# Binder contacts on the Impact N-terminal domain-containing protein (Deferribacterales)

## The site and the starting design

The most distinctive residue of this site was an arginine on a target helix, which the starting binder held in two ways at once: an aromatic ring lay against it and a glutamate paired with its charge. The target was the Impact N-terminal domain-containing protein from Deferribacterales, and the binder was a 67-residue minibinder.

Target sequence: MLTVLKSYIETYEVKKSKFISHLVPINQFKEYLKILRDEHQKANHIVWAYRRLNGNGIIEERETDDGEPKNSSGKPTLRVLQGNNLVNVAILTVRYFGGIKLGVGGLVKAYTESAARVVKNAELIDLLSKEKRNFEIDIRKYDHFMYFIKKYNLSLIDNQFLGEKVKLTVEGNKENLELLFNISKGFN

Starting binder: SEEIERLARRAARAKLAGDNKKYFEIYERLIDIMGDDDDEDPGSGLDLIERIESRIAEAMREIRRAQ

Folding the sequences together gives this model.
């Protein structure tokens, strides 16, 4: 399962129509929808889809065509999310009509391409990934270092007592491992 | 039409194998072909996405029946 930690934007043009796709973390979806409606009041449609992992571990999928022909836009957008195994994200696409009709098949293809482009340019993060990092500290400071391991919600995987030093293998998320690394200089 | 049937079977095999990337690539091909022929089934009431997914589902049933 993949996700994003920040928003991304891409523009796709076909037959002078412009499609502006936003890939956003799901917790920003309602805010982005409001912003896009306020900023793009002349846009005919704001199409979106999301996939959300709920508290029961079930993936909730939602989409809208927002007045585009039935299943011409929301479903294609959702299929891009499904095909990329993306969760806890939304894609919102604003369309400006360019004066040349695309047809229903053309709309399906354009919304698919616009969504696919914003995903291609995003940094996708494995939702369940954990990292391991090695530390070497003064043995007399071992208990104090263990306090910070617990404080940063990290796990001690292994330790080796080597004279006056202890080698530690610690596992957890990358950001908290960086916090531990930054303070570890005072424990050497 | 024969190409549509062939692509629907290939998409069905990809979906049964869990190959999401290949499935989606073939899905886009079906959009291109069936989108140009959107008028072939005007009396059905099915939109383009429903027609594509119905053909893939039928192909999946045929593959399972042959196994």
């Amino acid at each position: 399962m993949l996700t994003v930690l920040k928003s991304y934007i891409e523009t796709y043009e076909v037959k002078k129509s412009k499609f502006i796709s936003h890939l956003v973390p799901i917790n920003q979806f309602k805010e982005y929808l409001k912003i896009l409606r306020d900023e793009h009041q002349k846009a005919n449609h704001i199409v979106w889809a999301y996939r959300r992992l709920n508290g029961n571990g079930i993936i909730e999928e939602r989409e809208t065509d927002d007045g585009e022909p039935k299943n011409s836009s929301g479903k294609p957008t959702l299929r891009v999310l499904q095909g990329n195994n993306l969760v806890n994200v939304a894609i919102l696409t604003v369309r400006y009509f360019g004066g040349i009709k695309l047809g229903v098949g053309g709309l399906v293809k354009a919304y698919t391409e616009s969504a696919a482009r914003v995903v291609k340019n995003a940094e996708l993060i494995d939702l369940l990934s954990k990292e391991k990092r090695n530390f070497e500290i003064d043995i007399r400071k071992y208990d104090h270092f263990m306090y910070f391991i617990k404080k940063y919600n990290l796990s001690l995987i292994d330790n080796q007592f080597l004279g006056e030093k202890v080698k530690l293998t610690v596992e957890g998320n990358k950001e908290n491992l960086e916090l531990l690394f930054n303070i570890s200089k005072g424990f050497n | 039409s024969e190409e549509i049937e062939r692509l629907a079977r290939r998409a069905a095999r990809a979906k049964l194998a869990g190959d999401n990337k290949k499935y989606f690539e073939i899905y886009e091909r079906l959009i291109d072909i069936m989108g140009d022929d959107d008028d072939e089934d005007p009396g059905s009431g099915l939109d383009l996405i429903e027609r594509i997914e119905s053909r893939i589902a039928e192909a999946m049933r045929e593959i399972r029946r042959a196994q």

That arginine is target Arg79. In the starting design, binder Phe24 (helix 2) packed on it and binder Glu53 (helix 3) formed a salt bridge with it. Lysines surrounded the rest of the site. Binder Asp32 paired with target Lys109 and binder Glu50 with target Lys70, while binder Asp47, in the loop before helix 3, hydrogen-bonded to target Asn71. Between these charges, binder Ile31, Leu48 and Ile49 covered target Val108 and Pro76.

The structures, and every effect on binding described here, came out of a prediction model and not a laboratory test. Whether any of these designs really binds is unknown.

## Helix 2 at Thr112, and the Asn71 loop

The first mutant carried E28Q/D38N/E53Q. Glu28 (helix 2) only grazed target Thr112, Asp38 (loop) only grazed target Val104, and Glu53 held the salt bridge with target Arg79. Taken together, these substitutions may well bind the target far less tightly than the starting design, by the prediction, so the start remained the running best. The model reached no trustworthy placement, leaving no new contacts to read. A likely factor was the lost charge at position 53, since glutamine is neutral.

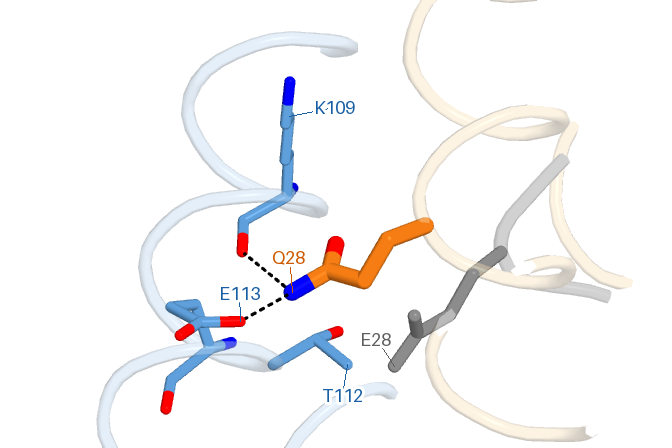
Close-up of E28Q, with the old side chain in gray, the new one in orange and target residues Lys109, Thr112 and Glu113 in blue. Here and below, any dashes link polar atoms that lie close in one sampled model; only those that persist from model to model count as bonds in the text.

The next mutant, E28R/D39S, changed the same helix 2 position and a loop residue, Asp39, that had no steady contact with the target. For binding to the target, E28R/D39S was predicted to be beneficial, and it became the running best. Arg28 packed on target Thr112 and formed a salt bridge with target Glu113, whereas Ser39 still touched nothing steadily. The opposite charges of Arg28 and Glu113 probably explain the gain.

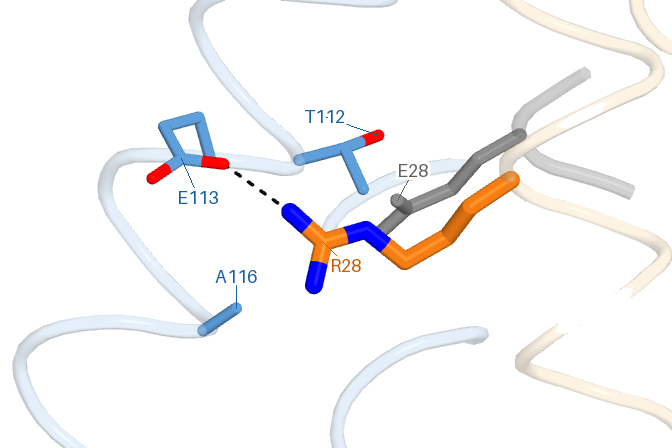
Close-up of E28R with target residues Thr112, Glu113 and Ala116.

D47N/E50D came next. Asp47 hydrogen-bonded to and packed on target Asn71, and Glu50 (helix 3) held its salt bridge with target Lys70. The binder bearing D47N/E50D was expected to stick to the target worse than the running best, and it was not kept. Asn47 lost its steady contact, and Asp50 no longer paired with Lys70, only grazing target Asn71 and Lys75. Ile31 gained packing on target Thr112, but Ile49 lost its packing on Asn71. Aspartate is shorter than glutamate, which may be why the Lys70 pairing was lost.

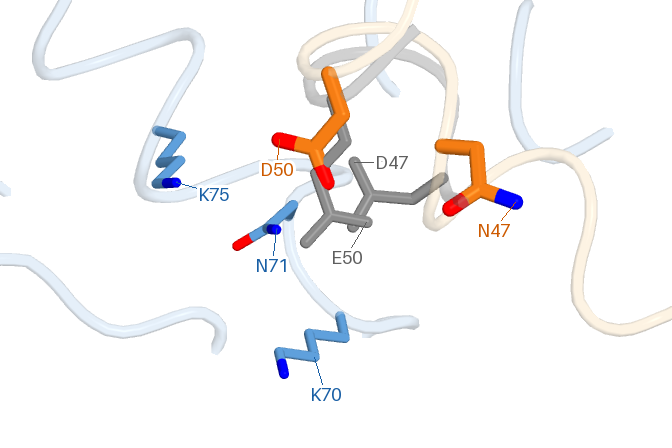
Close-up of E50D and D47N with target residues Lys70, Asn71 and Lys75.

## The helices over Arg79 and Val108

F24L/I31N/D32N/D47N altered three helix 2 residues and the loop aspartate. Phe24 now packed on target Arg79, Val80 and Gly83, Ile31 packed on target Val108 and Lys109, Asp32 paired with Lys109, and Asp47 bonded to Asn71. Consider F24L/I31N/D32N/D47N, which was predicted to worsen binding by a wide margin; the running best stood. No dependable pose emerged. Swapping greasy Ile31 and charged Asp32 for neutral, polar asparagines probably weakened the centre of the interface, though the four substitutions cannot be separated.

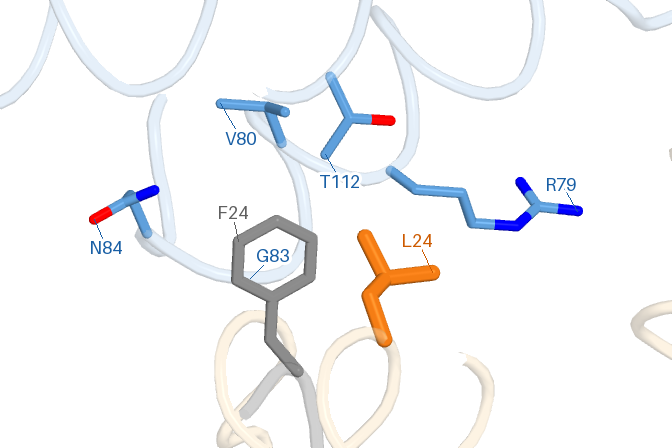
Close-up of F24L, laid onto the earlier design's pose, with target residues Arg79, Val80, Gly83, Asn84 and Thr112.

Y27S/D47E/L48Q/I49G reached into helix 3. Tyr27 (helix 2) packed on target Arg79, Asp47 held Asn71, Leu48 packed on Val108, and Ile49 packed on Asn71, Lys75 and Pro76. The Y27S/D47E/L48Q/I49G variant's predicted affinity for the target fell sharply, and it was dropped. The modelled complex was too uncertain to show replacement contacts. The loss of hydrophobic surface at several positions at once is a plausible cause.

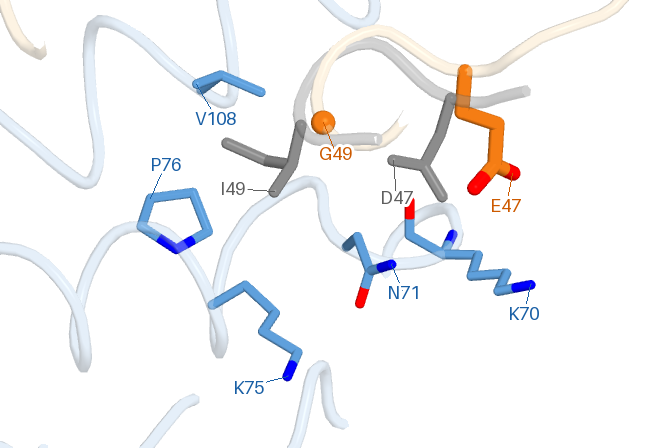
Close-up of I49G and D47E, laid onto the earlier design's pose, with target residues Lys70, Asn71, Lys75, Pro76 and Val108.

Y27K/I49V touched two of the same positions, Tyr27 over target Arg79 and Ile49 over Asn71, Lys75 and Pro76. Taken as a pair, these substitutions may well bind the target much less tightly than the running best, according to the model, and the running best was unchanged. Again the binder could not be placed reliably. Lysine at 27 would have put a positive charge near Arg79, which may have contributed.

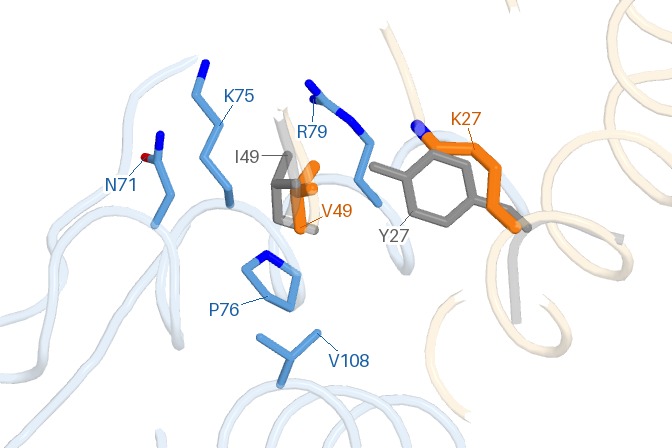
Close-up of I49V and Y27K, laid onto the earlier design's pose, with target residues Asn71, Lys75, Pro76, Arg79 and Val108.

I31L/D32K/D47N altered Ile31, which packed on target Val108 and Lys109, Asp32, which paired with Lys109, and Asp47, which held Asn71. For binding to the target, I31L/D32K/D47N was predicted to be severely harmful, and it was set aside. The prediction offered no firm contacts. Lys32 and target Lys109 carry like charges, so repulsion replacing attraction is the simplest inference.

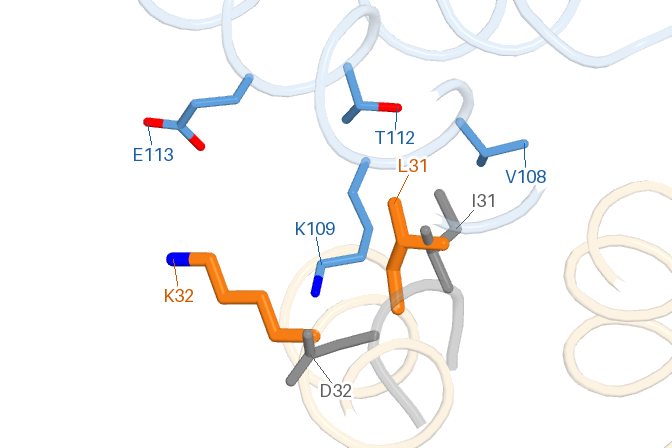
Close-up of I31L and D32K with target residues Val108, Lys109, Thr112 and Glu113.

R28A/E50D/E53M changed three charged residues: Arg28, paired with target Glu113 and packed on Thr112; Glu50, paired with Lys70; and Glu53, paired with Arg79. The binder bearing R28A/E50D/E53M was predicted to stick to the target far worse than the running best, which was retained. Its binding position was left unresolved. Alanine and methionine cannot form salt bridges, so lost charge pairing was a likely contributor.

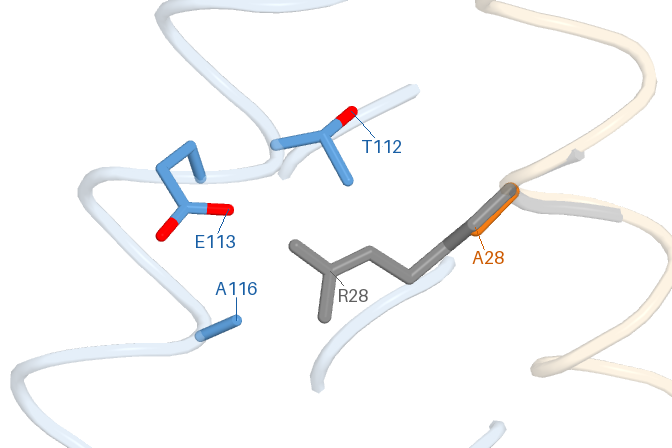
Close-up of R28A, laid onto the earlier design's pose, with target residues Thr112, Glu113 and Ala116.

F24Y/D32F/D47E/L48V altered Phe24 over target Arg79, Val80 and Gly83, Asp32 paired with Lys109, Asp47 bonded to Asn71, and Leu48 packed on Val108. Consider F24Y/D32F/D47E/L48V, which was predicted to worsen binding greatly; it was not carried forward. No clear arrangement against the target was found. Phenylalanine at 32 removed the negative charge opposite Lys109, a probable part of the loss.

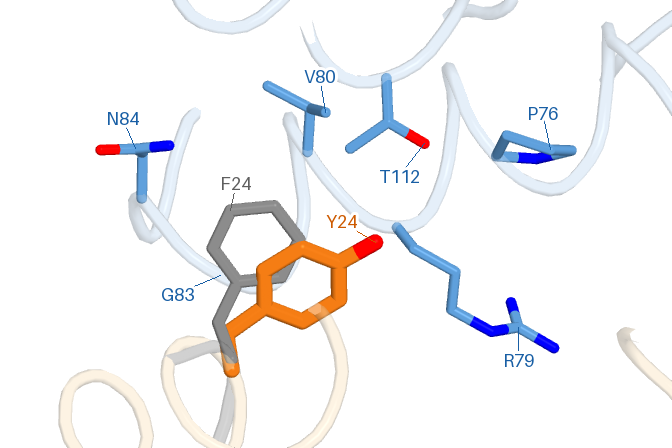
Close-up of F24Y, laid onto the earlier design's pose, with target residues Pro76, Arg79, Val80, Gly83, Asn84 and Thr112.

I31W/G35H placed larger side chains on helix 2. Ile31 packed on target Val108 and Lys109, while Gly35 only grazed target Gly105. The I31W/G35H variant's predicted affinity for the target dropped steeply, and the running best held. The model gave no usable pose. Both new side chains are much bulkier than the old ones, so crowding is a reasonable guess.

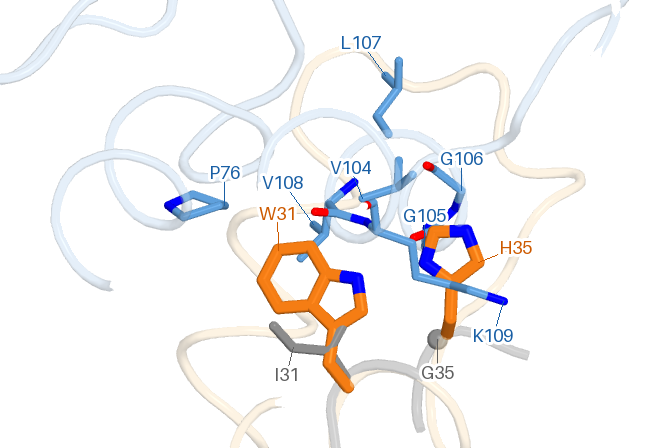
Close-up of I31W and G35H, laid onto the earlier design's pose, with target residues Pro76, Val104, Gly105, Gly106, Leu107, Val108 and Lys109.

## The Gly83 end of helix 2

N20S/F24L lay along helix 2. Asn20 only grazed target Gln82 and Gly83, and Phe24 packed on Arg79, Val80 and Gly83. Taken together, these substitutions may well bind the target more tightly than the running best, by the prediction, and the mutant took its place. Ser20 packed on Gly83, and Leu24 kept Val80 and Gly83 but released Arg79. The smaller side chains may have suited the surface around glycine better, though neither was tested alone.

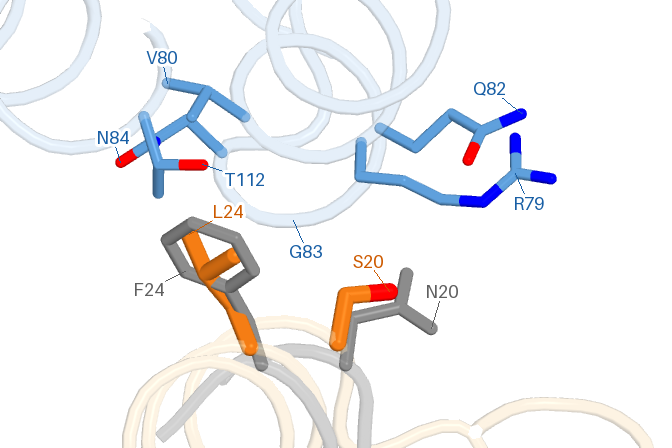
Close-up of F24L and N20S with target residues Arg79, Val80, Gln82, Gly83, Asn84 and Thr112.

K21Y/D47L paired a helix 2 residue that grazed target Gly83 with the loop aspartate bound to Asn71. For binding to the target, K21Y/D47L was predicted to be strongly harmful, and it was discarded. No interface could be read with confidence. Leucine's side chain cannot hydrogen-bond to Asn71, which probably mattered.

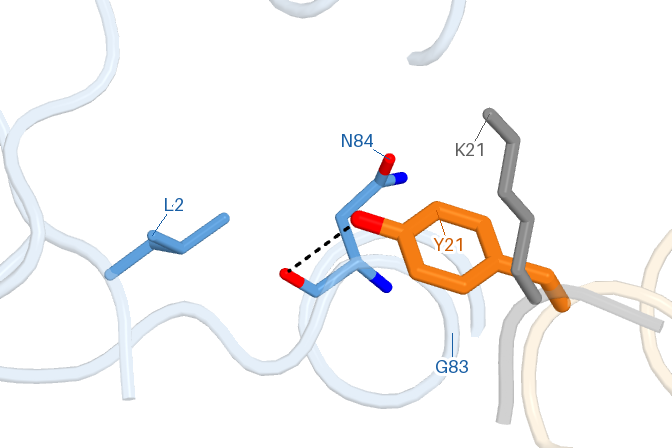
Close-up of K21Y with target residues Leu2, Gly83 and Asn84.

S20N/E25R/P42E/I49V was spread widely. Ser20 packed on target Gly83 and Ile49 on Asn71 and Pro76, while Glu25 (helix 2) and Pro42 (loop) had no steady contact. The binder bearing S20N/E25R/P42E/I49V was expected to stick to the target better than the running best, and it became the new one. Asn20 and Val49 kept the contacts of their predecessors, and Arg25 and Glu42 still made none that were steady. The contacts therefore do not explain the improvement.

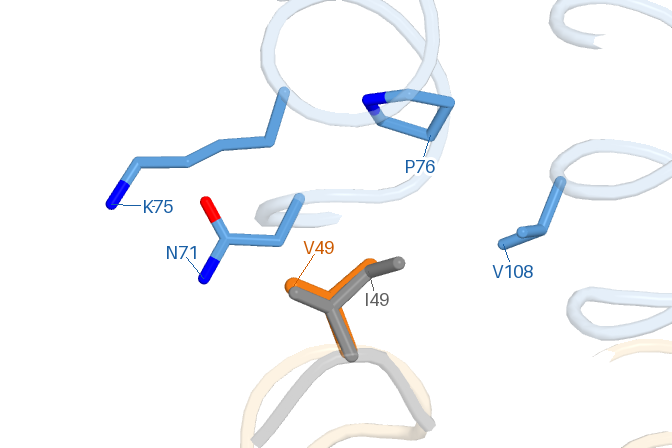
Close-up of I49V with target residues Asn71, Lys75, Pro76 and Val108.

## The loop by Val104, and its helical neighbours

D38A/G43N/L46E changed three loop residues, none with a steady target contact. Consider D38A/G43N/L46E, which was predicted to improve binding; it became the running best. Ala38 and Glu46 packed on target Val104, and Ser39 formed a backbone-to-backbone hydrogen bond with it. Glu42 gained a salt bridge with target Arg95 and a hydrogen bond to the backbone of Leu102, while Glu50 lost its pairing with Lys70. The new opposite-charge pair at Arg95 probably helped offset that loss.

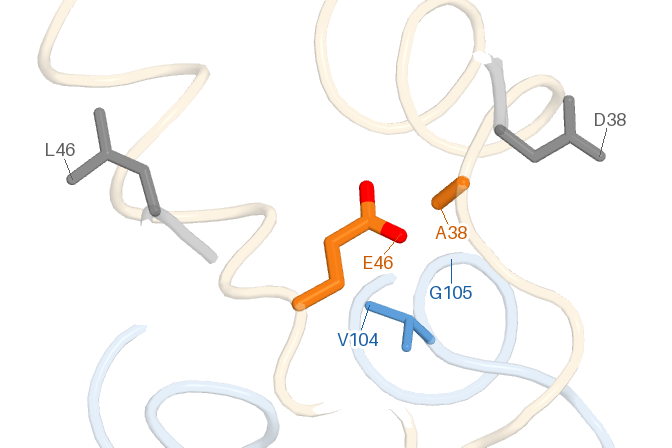
Close-up of D38A and L46E with target residues Val104 and Gly105.

L24F/E53M returned to the helices, where Leu24 packed on target Val80 and Gly83 and Glu53 paired with Arg79. The L24F/E53M variant's predicted affinity for the target decreased markedly, so the running best stayed. No credible pose was obtained. Phenylalanine had been accepted at 24 in earlier designs, so the charge lost at 53 is the likelier problem, though this was not isolated.

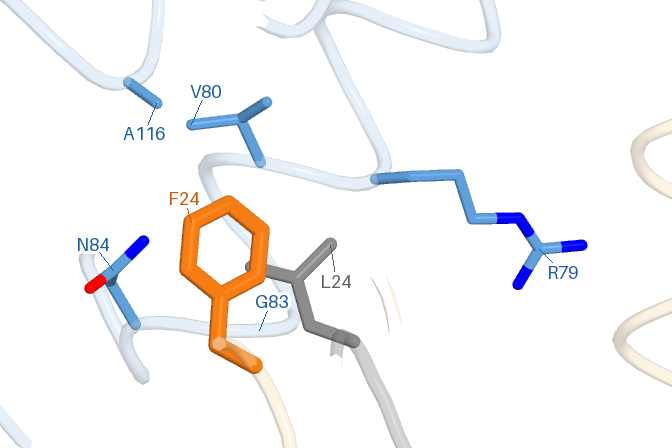
Close-up of L24F with target residues Arg79, Val80, Gly83, Asn84 and Ala116.

D41Y/E46A changed two loop residues: Asp41, which grazed target Val104, and Glu46, which packed on it. Taken together, these substitutions may well bind the target far less tightly than the running best, in the model's estimate, and they were not adopted. The complex was not confidently modelled. The old contacts were too modest to account for so large a drop; the bulk of tyrosine may have played a part.

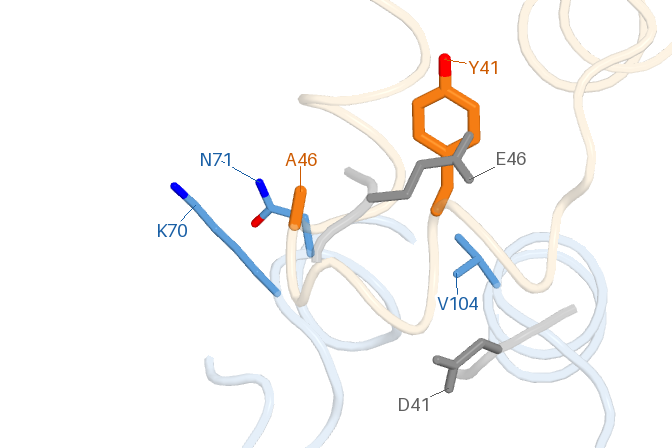
Close-up of E46A and D41Y, laid onto the earlier design's pose, with target residues Lys70, Asn71 and Val104.

The overall best was therefore the D38A/G43N/L46E mutant with the substitutions it had inherited, predicted to bind far better than the starting design.

Final binder: SEEIERLARRAARAKLAGDNKKYLRIYRRLIDIMGDDASEDENSGEDLVERIESRIAEAMREIRRAQ

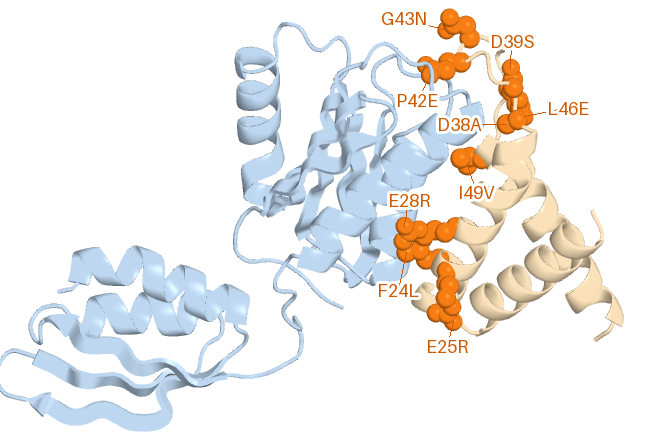
The whole final complex, with the target in pale blue, the binder in pale orange and the side chains that differ from the start shown as orange spheres.

## What this target wants from a binder

The predictions favored a binder whose charges mirror the target's. Acidic side chains suited position 32 opposite target Lys109 and position 53 opposite Arg79; every replacement tried at either fared much worse, though always alongside other substitutions. Arginine suited position 28, facing Glu113. Glutamate at 42 reached Arg95 once the loop had changed, while the Glu50 pairing with Lys70 proved dispensable in the final design.

Between the charges, the interface favored hydrophobic side chains of moderate size: isoleucine at 31, leucine at 48, and isoleucine or valine at 49, over Val108 and Pro76. Leucine at 24 served well against Val80 and Gly83, and position 20 accepted serine or asparagine. Tyrosine at 27 lay on Arg79, and neither serine nor lysine was a successful substitute in the combinations tried.

Aspartate at 47 was the steadiest choice for Asn71, since no mutant with asparagine, glutamate or leucine there was an improvement, although none tested that position alone. Near Val104, alanine at 38 and glutamate at 46 fitted the best design. The predictions advised against lysine facing Lys109, loss of the acid at Arg79, and bulky additions at 31, 35 or 41, with the caution that these substitutions were never tested singly.